The target is the ribonuclease P protein component from Actinomycetota.

Target sequence: MKRRYRLSRSRDFDAVYRQGRSVSTRFLTLHWFPREDDPAGSPRLGLAVPRAVGNAAARNRLKRQLRETWQELAGDVPSGRDYVLVARAGIAEPADTRGHGWLVEQVADVLGKAAA

Starting binder: MKIDLEKATKVIKFKEDGSEVYYFEINGKKYVLDAYKYKENSPYGLIVNFIPEKYDTDIFVEWFPNIKTLEEISEKGKEVIDESEEDEQ

Co-folded model of the target and the binder:
């Protein structure tokens, strides 16, 4: 992921996570917060995979899967916002067994809810 | 340049596949270099995370596939950590 699409500053992550709007599906929570300093700027993503999702190997696998899925859907992501995508407990097993297409549907679903 | 893997605050090595996880603390921010393998003889993938103090989660920063050596792990890890530290300023 190019550096300009990375939500890497602790203060920016904290702002999105604590002050942002959010929506949840069964498997994902999406937080977002306006980029006040750059309203036309590229969307930035922070991926959070809590320890409750699984062991280190399962979490790393999921991080890769979610990053790839987000990049596929990036053209539909509104600009001028920072995003934090949070995996919820229970997502790892179906992400493994139902495959990439299922995970794309999950991320698209939460993005669709955020757009409403 | 590279980060000194011997100066990691914690190291976890996995016998099953040869994956190695290195922890660092730089300016109060905790980083993880997760040098994983899909199987024993594969190249490494590298995931760079940071661990916020207030939340029970890892935050994904960057990912590099197909890394052959720990030297390259240390070089790529250094690059991402330096960029993250610059962003903090």
């Amino acid at each position: 992921m190019k550096r300009r699409y990375r939500l890497s500053r602790s203060r920016d992550f904290d702002a999105v996570y604590r002050q942002g709007r959010s929506v949840s599906t069964r498997f994902l929570t999406l937080h977002w917060f306006p980029r006040e300093d750059d309203p036309a700027g590229s969307p930035r993503l922070g991926l959070a995979v809590p320890r409750a999702v699984g062991n280190a190997a399962a979490r790393n696998r999921l991080k890769r899967q979610l990053r790839e899925t987000w990049q596929e859907l990036a053209g539909d992501v509104p600009s001028g916002r920072d995003y934090v995508l949070v995996a919820r407990a229970g997502i790892a097993e179906p992400a493994d067994t139902r495959g990439h297409g299922w995970l794309v549907e999950q991320v698209a679903d939460v993005l669709g809810k955020a757009a409403a | 340049m590279k980060i000194d893997l011997e100066k990691a605050t914690k190291v976890i090595k996995f016998k099953e596949d040869g994956s190695e996880v290195y922890y660092f603390e730089i300016n109060g921010k905790k980083y993880v270099l997760d040098a994983y393998k899909y199987k024993e003889n594969s190249p490494y993938g590298l995931i760079v995370n940071f661990i916020p103090e207030k939340y029970d989660t890892d935050i994904f920063v960057e990912w590099f596939p197909n890394i052959k050596t720990l030297e390259e792990i240390s070089e790529k890890g250094k690059e991402v950590i330096d960029e993250s530290e610059e962003d903090e300023q």

All structures and outcomes here come from computational prediction, not from measurement.

## Mutant 1: D58M+D87E

Problem: The binder's D58 pairs its backbone with target V49 and forms salt bridges with R51, R59 and K63. Its helical D87 touches target R3, S8 and R9. What does D58M+D87E do?

Solution: It is predicted to bind worse, so the starting design remains the parent. No reliable pose emerges. Removing an acid from a basic patch is a plausible cause, but the two replacements cannot be separated.

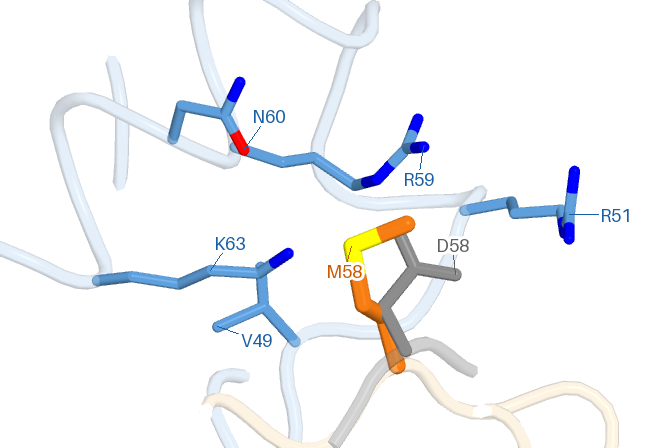
D58M overlaid on the parent's pose, with the old side chain gray, the new one orange, and target V49, R51, R59, N60 and K63 blue. In every panel, a dashed line is a polar contact in that particular model; the discussion ignores those that don't recur across predictions.

## Mutant 2: I59L

Problem: I59, on the binder's fifth strand, rests against target F13 and A48. Can its isomer leucine stand in?

Solution: I59L underperforms in silico and is dropped. The pose is too uncertain to interpret, though β-branched isoleucine generally suits a strand better.

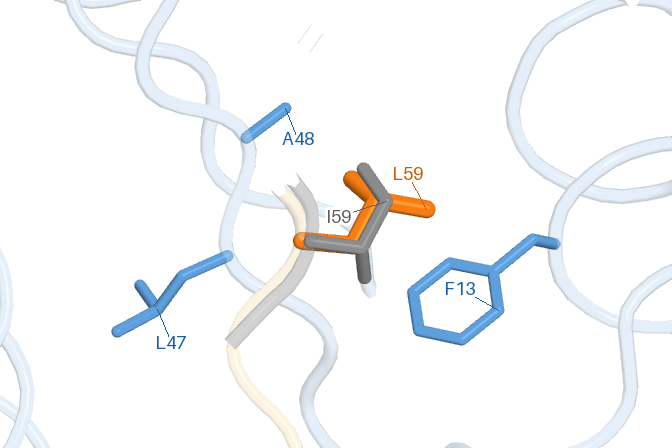
I59L beside target F13, L47 and A48.

## Mutant 3: N49W

Problem: N49, on the binder's fourth strand, hydrogen-bonds to target K63. How does a bulky tryptophan fare?

Solution: N49W is predicted to be tolerated, with no clear gain, and the parent stays. The ring lies against target L47 and K63, while other contacts come and go, perhaps cancelling out.

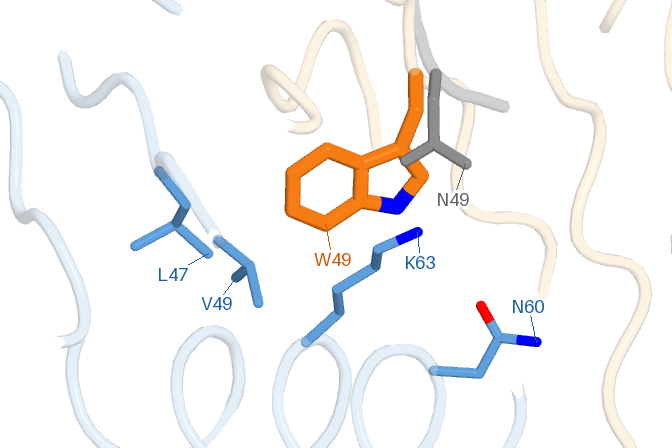
N49W with target L47, V49, N60 and K63.

## Mutant 4: T57M

Problem: On the fifth strand, binder T57 hydrogen-bonds to the backbone of target V49 and touches P50. What happens with T57M?

Solution: The mutant is predicted to bind far better and becomes the parent. Methionine gives up the hydrogen bond but reaches target Y17 and A48 as well as P50. Its long, flexible side chain probably covers this nonpolar patch more fully.

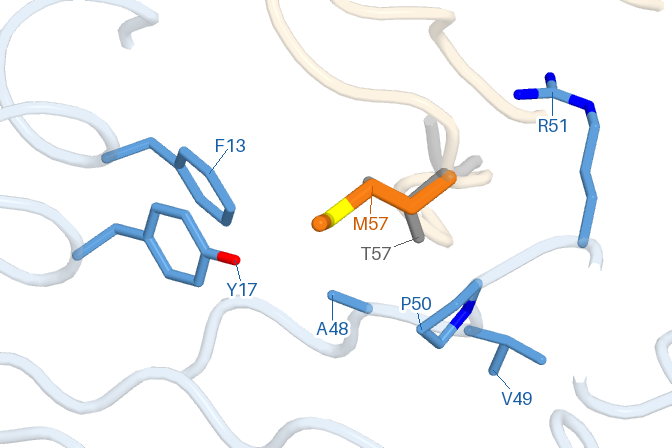
T57M among target F13, Y17, A48, V49, P50 and R51.

## Mutant 5: E86K

Problem: E86, on the binder's helix, forms a salt bridge with target R3. What if E86K reverses the charge?

Solution: The replacement is predicted to be damaging and is not kept. Lysine finds no lasting partner on the target, as might be expected of a positive side chain near arginine.

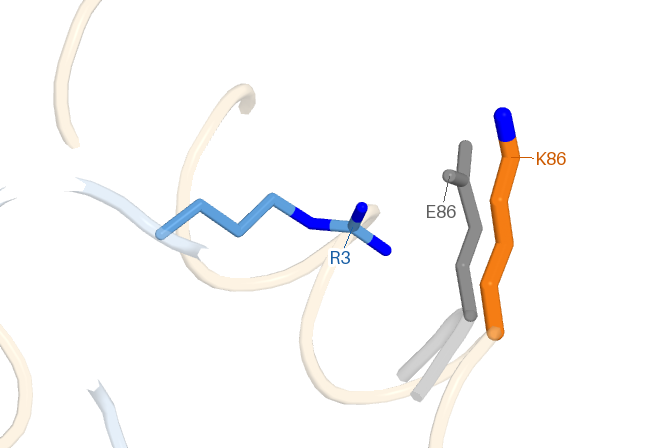
E86K near target R3.

## Mutant 6: I59L

Problem: With M57 in place, binder I59 touches only target F13. How does I59L do in this parent?

Solution: It underperforms in silico by a wide margin, so isoleucine stays. Leucine touches target G46, L47 and A48 in addition to F13, so the contacts do not explain the result. Both leucine mutants fit a preference for isoleucine's shape in this strand.

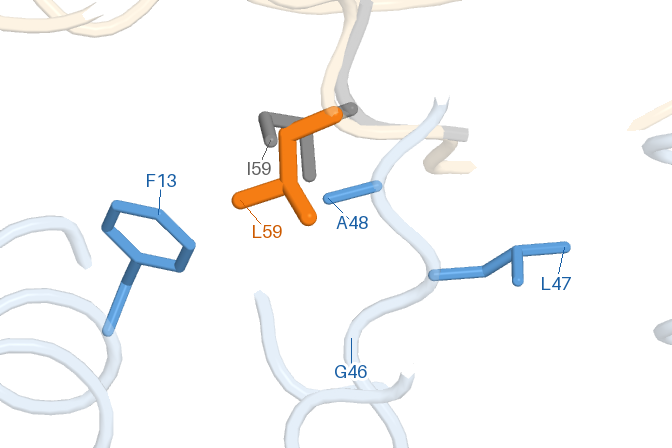
I59L with target F13, G46, L47 and A48.

## Mutant 7: E88H

Problem: The binder's helical E88 lies against target R9 and S10, hydrogen-bonding to both the side chain and backbone of S10. What does E88H change?

Solution: Predicted binding is far worse, and the parent stands. Histidine keeps the R9 contact and the backbone bond but loses the serine's side chain. A carboxylate probably grips this spot better, and complements the nearby arginine.

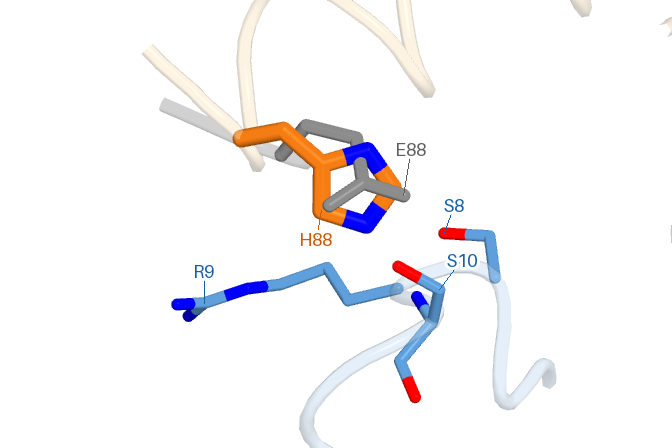
E88H beside target S8, R9 and S10.

## Mutant 8: D87Y

Problem: Binder D87 makes a salt bridge with target R3 and a hydrogen bond to S8. How does an aromatic ring compare?

Solution: D87Y is predicted to be very damaging and is discarded. Tyrosine contacts target R9 instead, and binder E86 also loses its bridge to R3. Binder E83 gains one, but that apparently cannot make up for the disrupted acidic cluster.

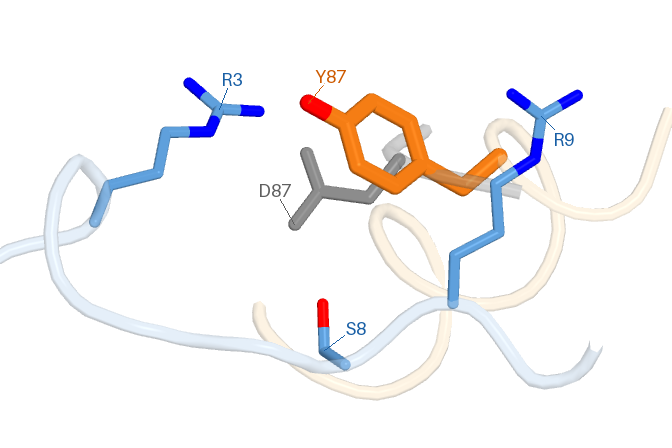
D87Y with target R3, S8 and R9.

## Mutant 9: E86Q

Problem: Binder E86 pairs with target R3. What happens when E86Q keeps the shape but removes the charge?

Solution: This mutant is predicted to bind worse, so E86 remains. Glutamine still hydrogen-bonds to R3. Together with E86K, this suggests that the negative charge itself matters.

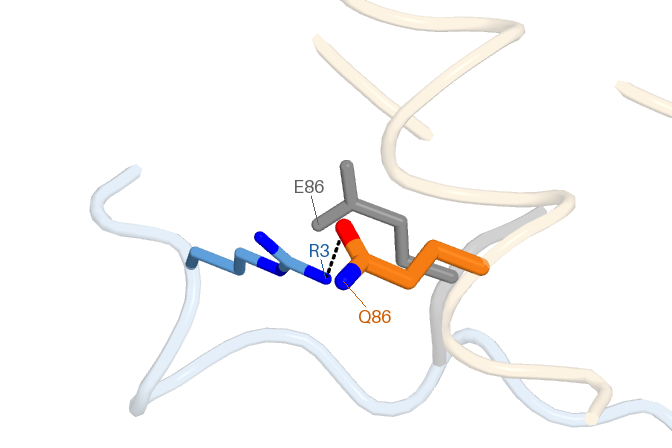
E86Q next to target R3.

## Mutant 10: N49W

Problem: In the parent carrying M57, binder N49 still hydrogen-bonds to target K63. What does N49W do here?

Solution: It strongly outperforms the parent in silico and is carried forward. Tryptophan now touches target V49 as well as L47 and K63. Only T57M distinguishes this sequence from mutant 3, so the ring's benefit seems to depend on the methionine, which may help seat it against the target's strand.

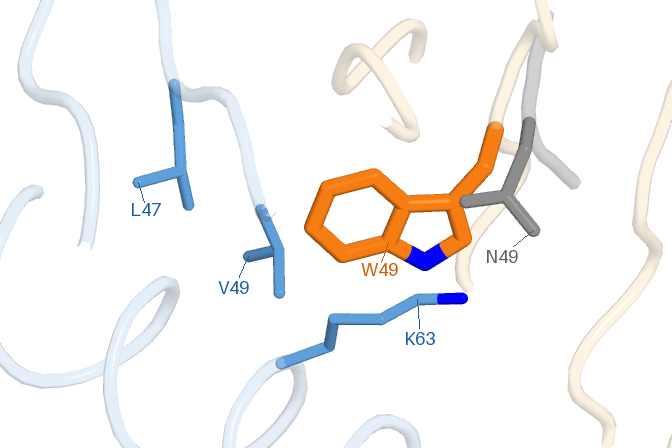
N49W with target L47, V49 and K63.

## Mutant 11: V21N+I47D

Problem: Binder V21, on the second strand, touches target N60, while binder I47, on the fourth, now leans on target R64 and R67. What comes of making both polar with V21N+I47D?

Solution: The pair is predicted to be advantageous and gives the new parent. N21 hydrogen-bonds to target N60, D47 forms a salt bridge with target R67, and binder E16 gains one with target R61. Polar partners likely suit this face of the target's helix, though neither replacement can be credited alone.

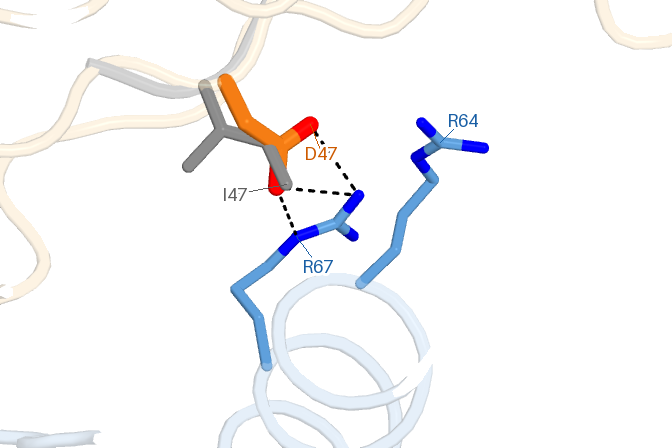
I47D beside target R64 and R67.

## Mutant 12: F60R

Problem: Binder F60 pairs its backbone with target L47 and nestles against M1, L47 and R67. How does arginine fare in this strand position?

Solution: F60R underperforms in silico and is set aside. The L47 contacts survive, but those with M1 and R67 go. The ring probably fills this space better, without bringing a positive charge near target R67.

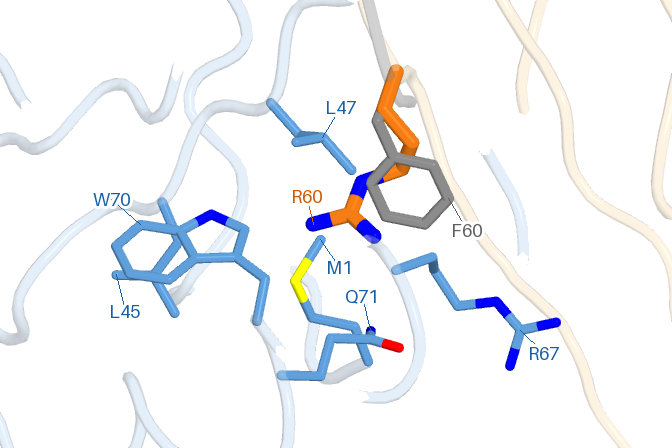
F60R among target M1, L45, L47, R67, W70 and Q71.

## Mutant 13: N21S+Y36D

Problem: Binder N21 hydrogen-bonds to target N60. Binder Y36, on the third strand, lies against target R64 and hydrogen-bonds to R67. What is the effect of N21S+Y36D?

Solution: The mutant is predicted to bind worse, leaving the parent unchanged. Serine only grazes N60. D36 forms a salt bridge with target R64, but binder D34 loses its own, so the extra acid may merely displace an existing partner. Either replacement could be responsible.

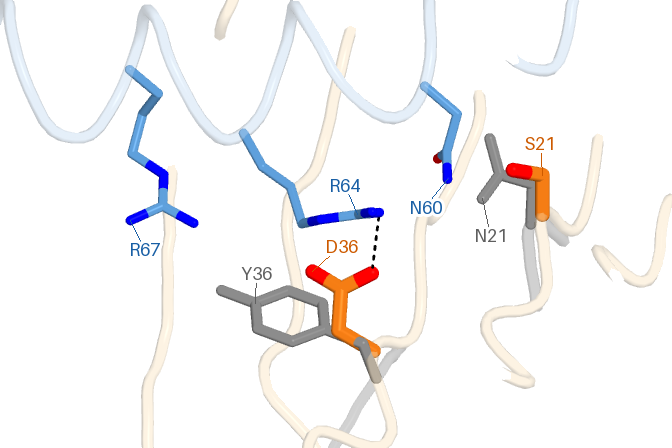
Y36D and N21S with target N60, R64 and R67.

## Mutant 14: Y55L

Problem: From a binder loop, Y55 contacts target F13, Y17 and R18 and hydrogen-bonds to D14 and R18. Will leucine serve here?

Solution: Y55L is predicted to be damaging, and tyrosine stays. Leucine touches only Y17, and binder K54 and M57 lose their respective contacts with target D14 and F13. Spanning this patch seems to call for tyrosine's broad ring and hydroxyl.

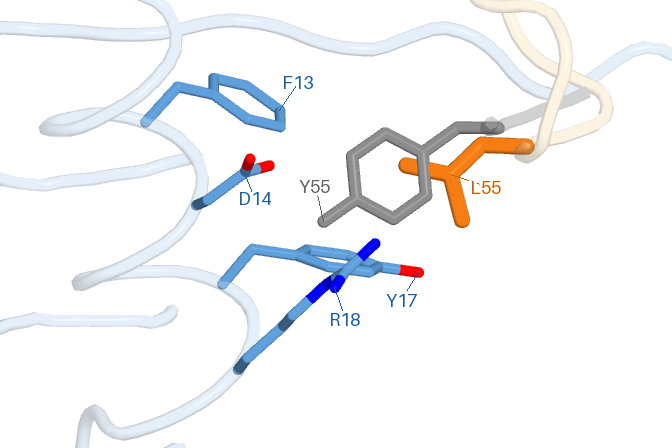
Y55L near target F13, D14, Y17 and R18.

## Mutant 15: W63K

Problem: W63, on the binder's fifth strand, rests on target R67 and Q71. What follows from W63K?

Solution: It underperforms in silico and is not adopted. Lysine keeps both contacts and adds a hydrogen bond to Q71, but puts a positive charge beside R67. Repulsion and the loss of the large ring likely outweigh the new bond.

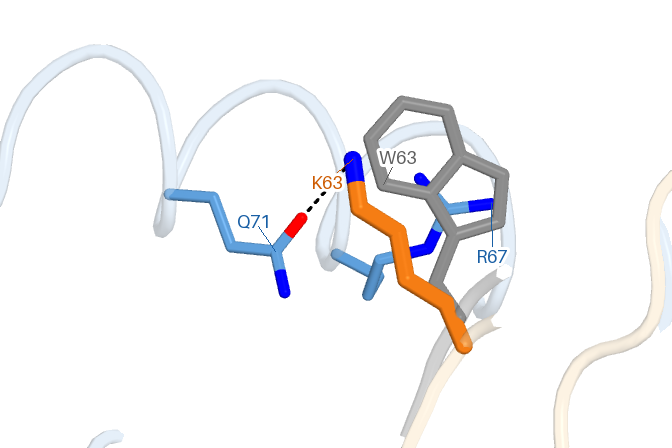
W63K beside target R67 and Q71.

## Mutant 16: D56Q

Problem: The binder's loop residue D56 holds target R51 through a backbone hydrogen bond, packing and a salt bridge. How does neutral glutamine compare?

Solution: D56Q is predicted to bind about as well, and the parent is retained. Only the backbone bond remains. The salt bridge may be dispensable because binder D58 also pairs with R51.

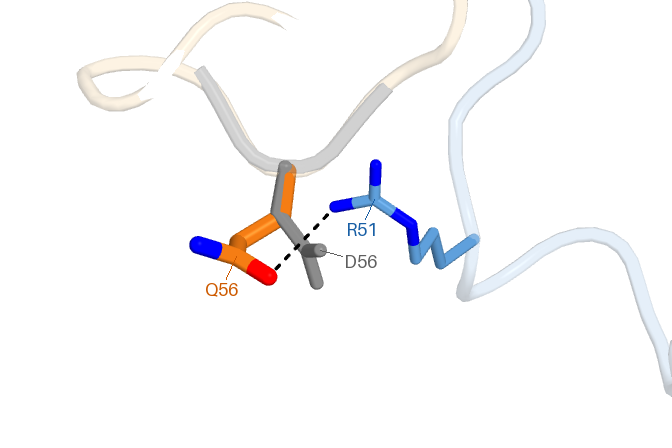
D56Q next to target R51.

## What this target wants

The best design is mutant 11, which carries V21N+I47D+N49W+T57M. It is predicted to bind far better than the start, with a confidently modelled interface.

Final binder: MKIDLEKATKVIKFKEDGSENYYFEINGKKYVLDAYKYKENSPYGLDVWFIPEKYDMDIFVEWFPNIKTLEEISEKGKEVIDESEEDEQ

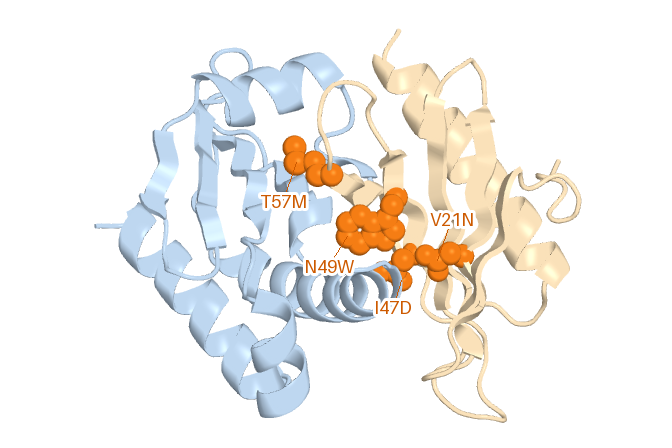
The final complex, with the target pale blue, the binder pale orange, and side chains that differ from the start as orange spheres.

The predictions favor a binder strand that pairs with target L47 and V49 through the backbones of F60 and D58, surrounded by large nonpolar side chains. Methionine at binder position 57 covers target F13, Y17, A48 and P50, and with it present, tryptophan is favored at binder position 49. The binder's Y55 and I59 are both preferred to leucine, even where leucine makes more contacts.

Around this core, the predictions favor acids facing the target's basic residues. Binder E86 and D87 pair with target R3, and binder E88 holds target S10. Binder N21 and D47, tested together, suit target N60 and R67. Not every acid counts: the charge at binder position 56 appears optional, and the mutant adding one at 36 falls behind.

The changes to avoid, by these predictions, are removing the acids at binder positions 86 to 88 and trading the rings of binder F60 or W63 for positive side chains near target R67.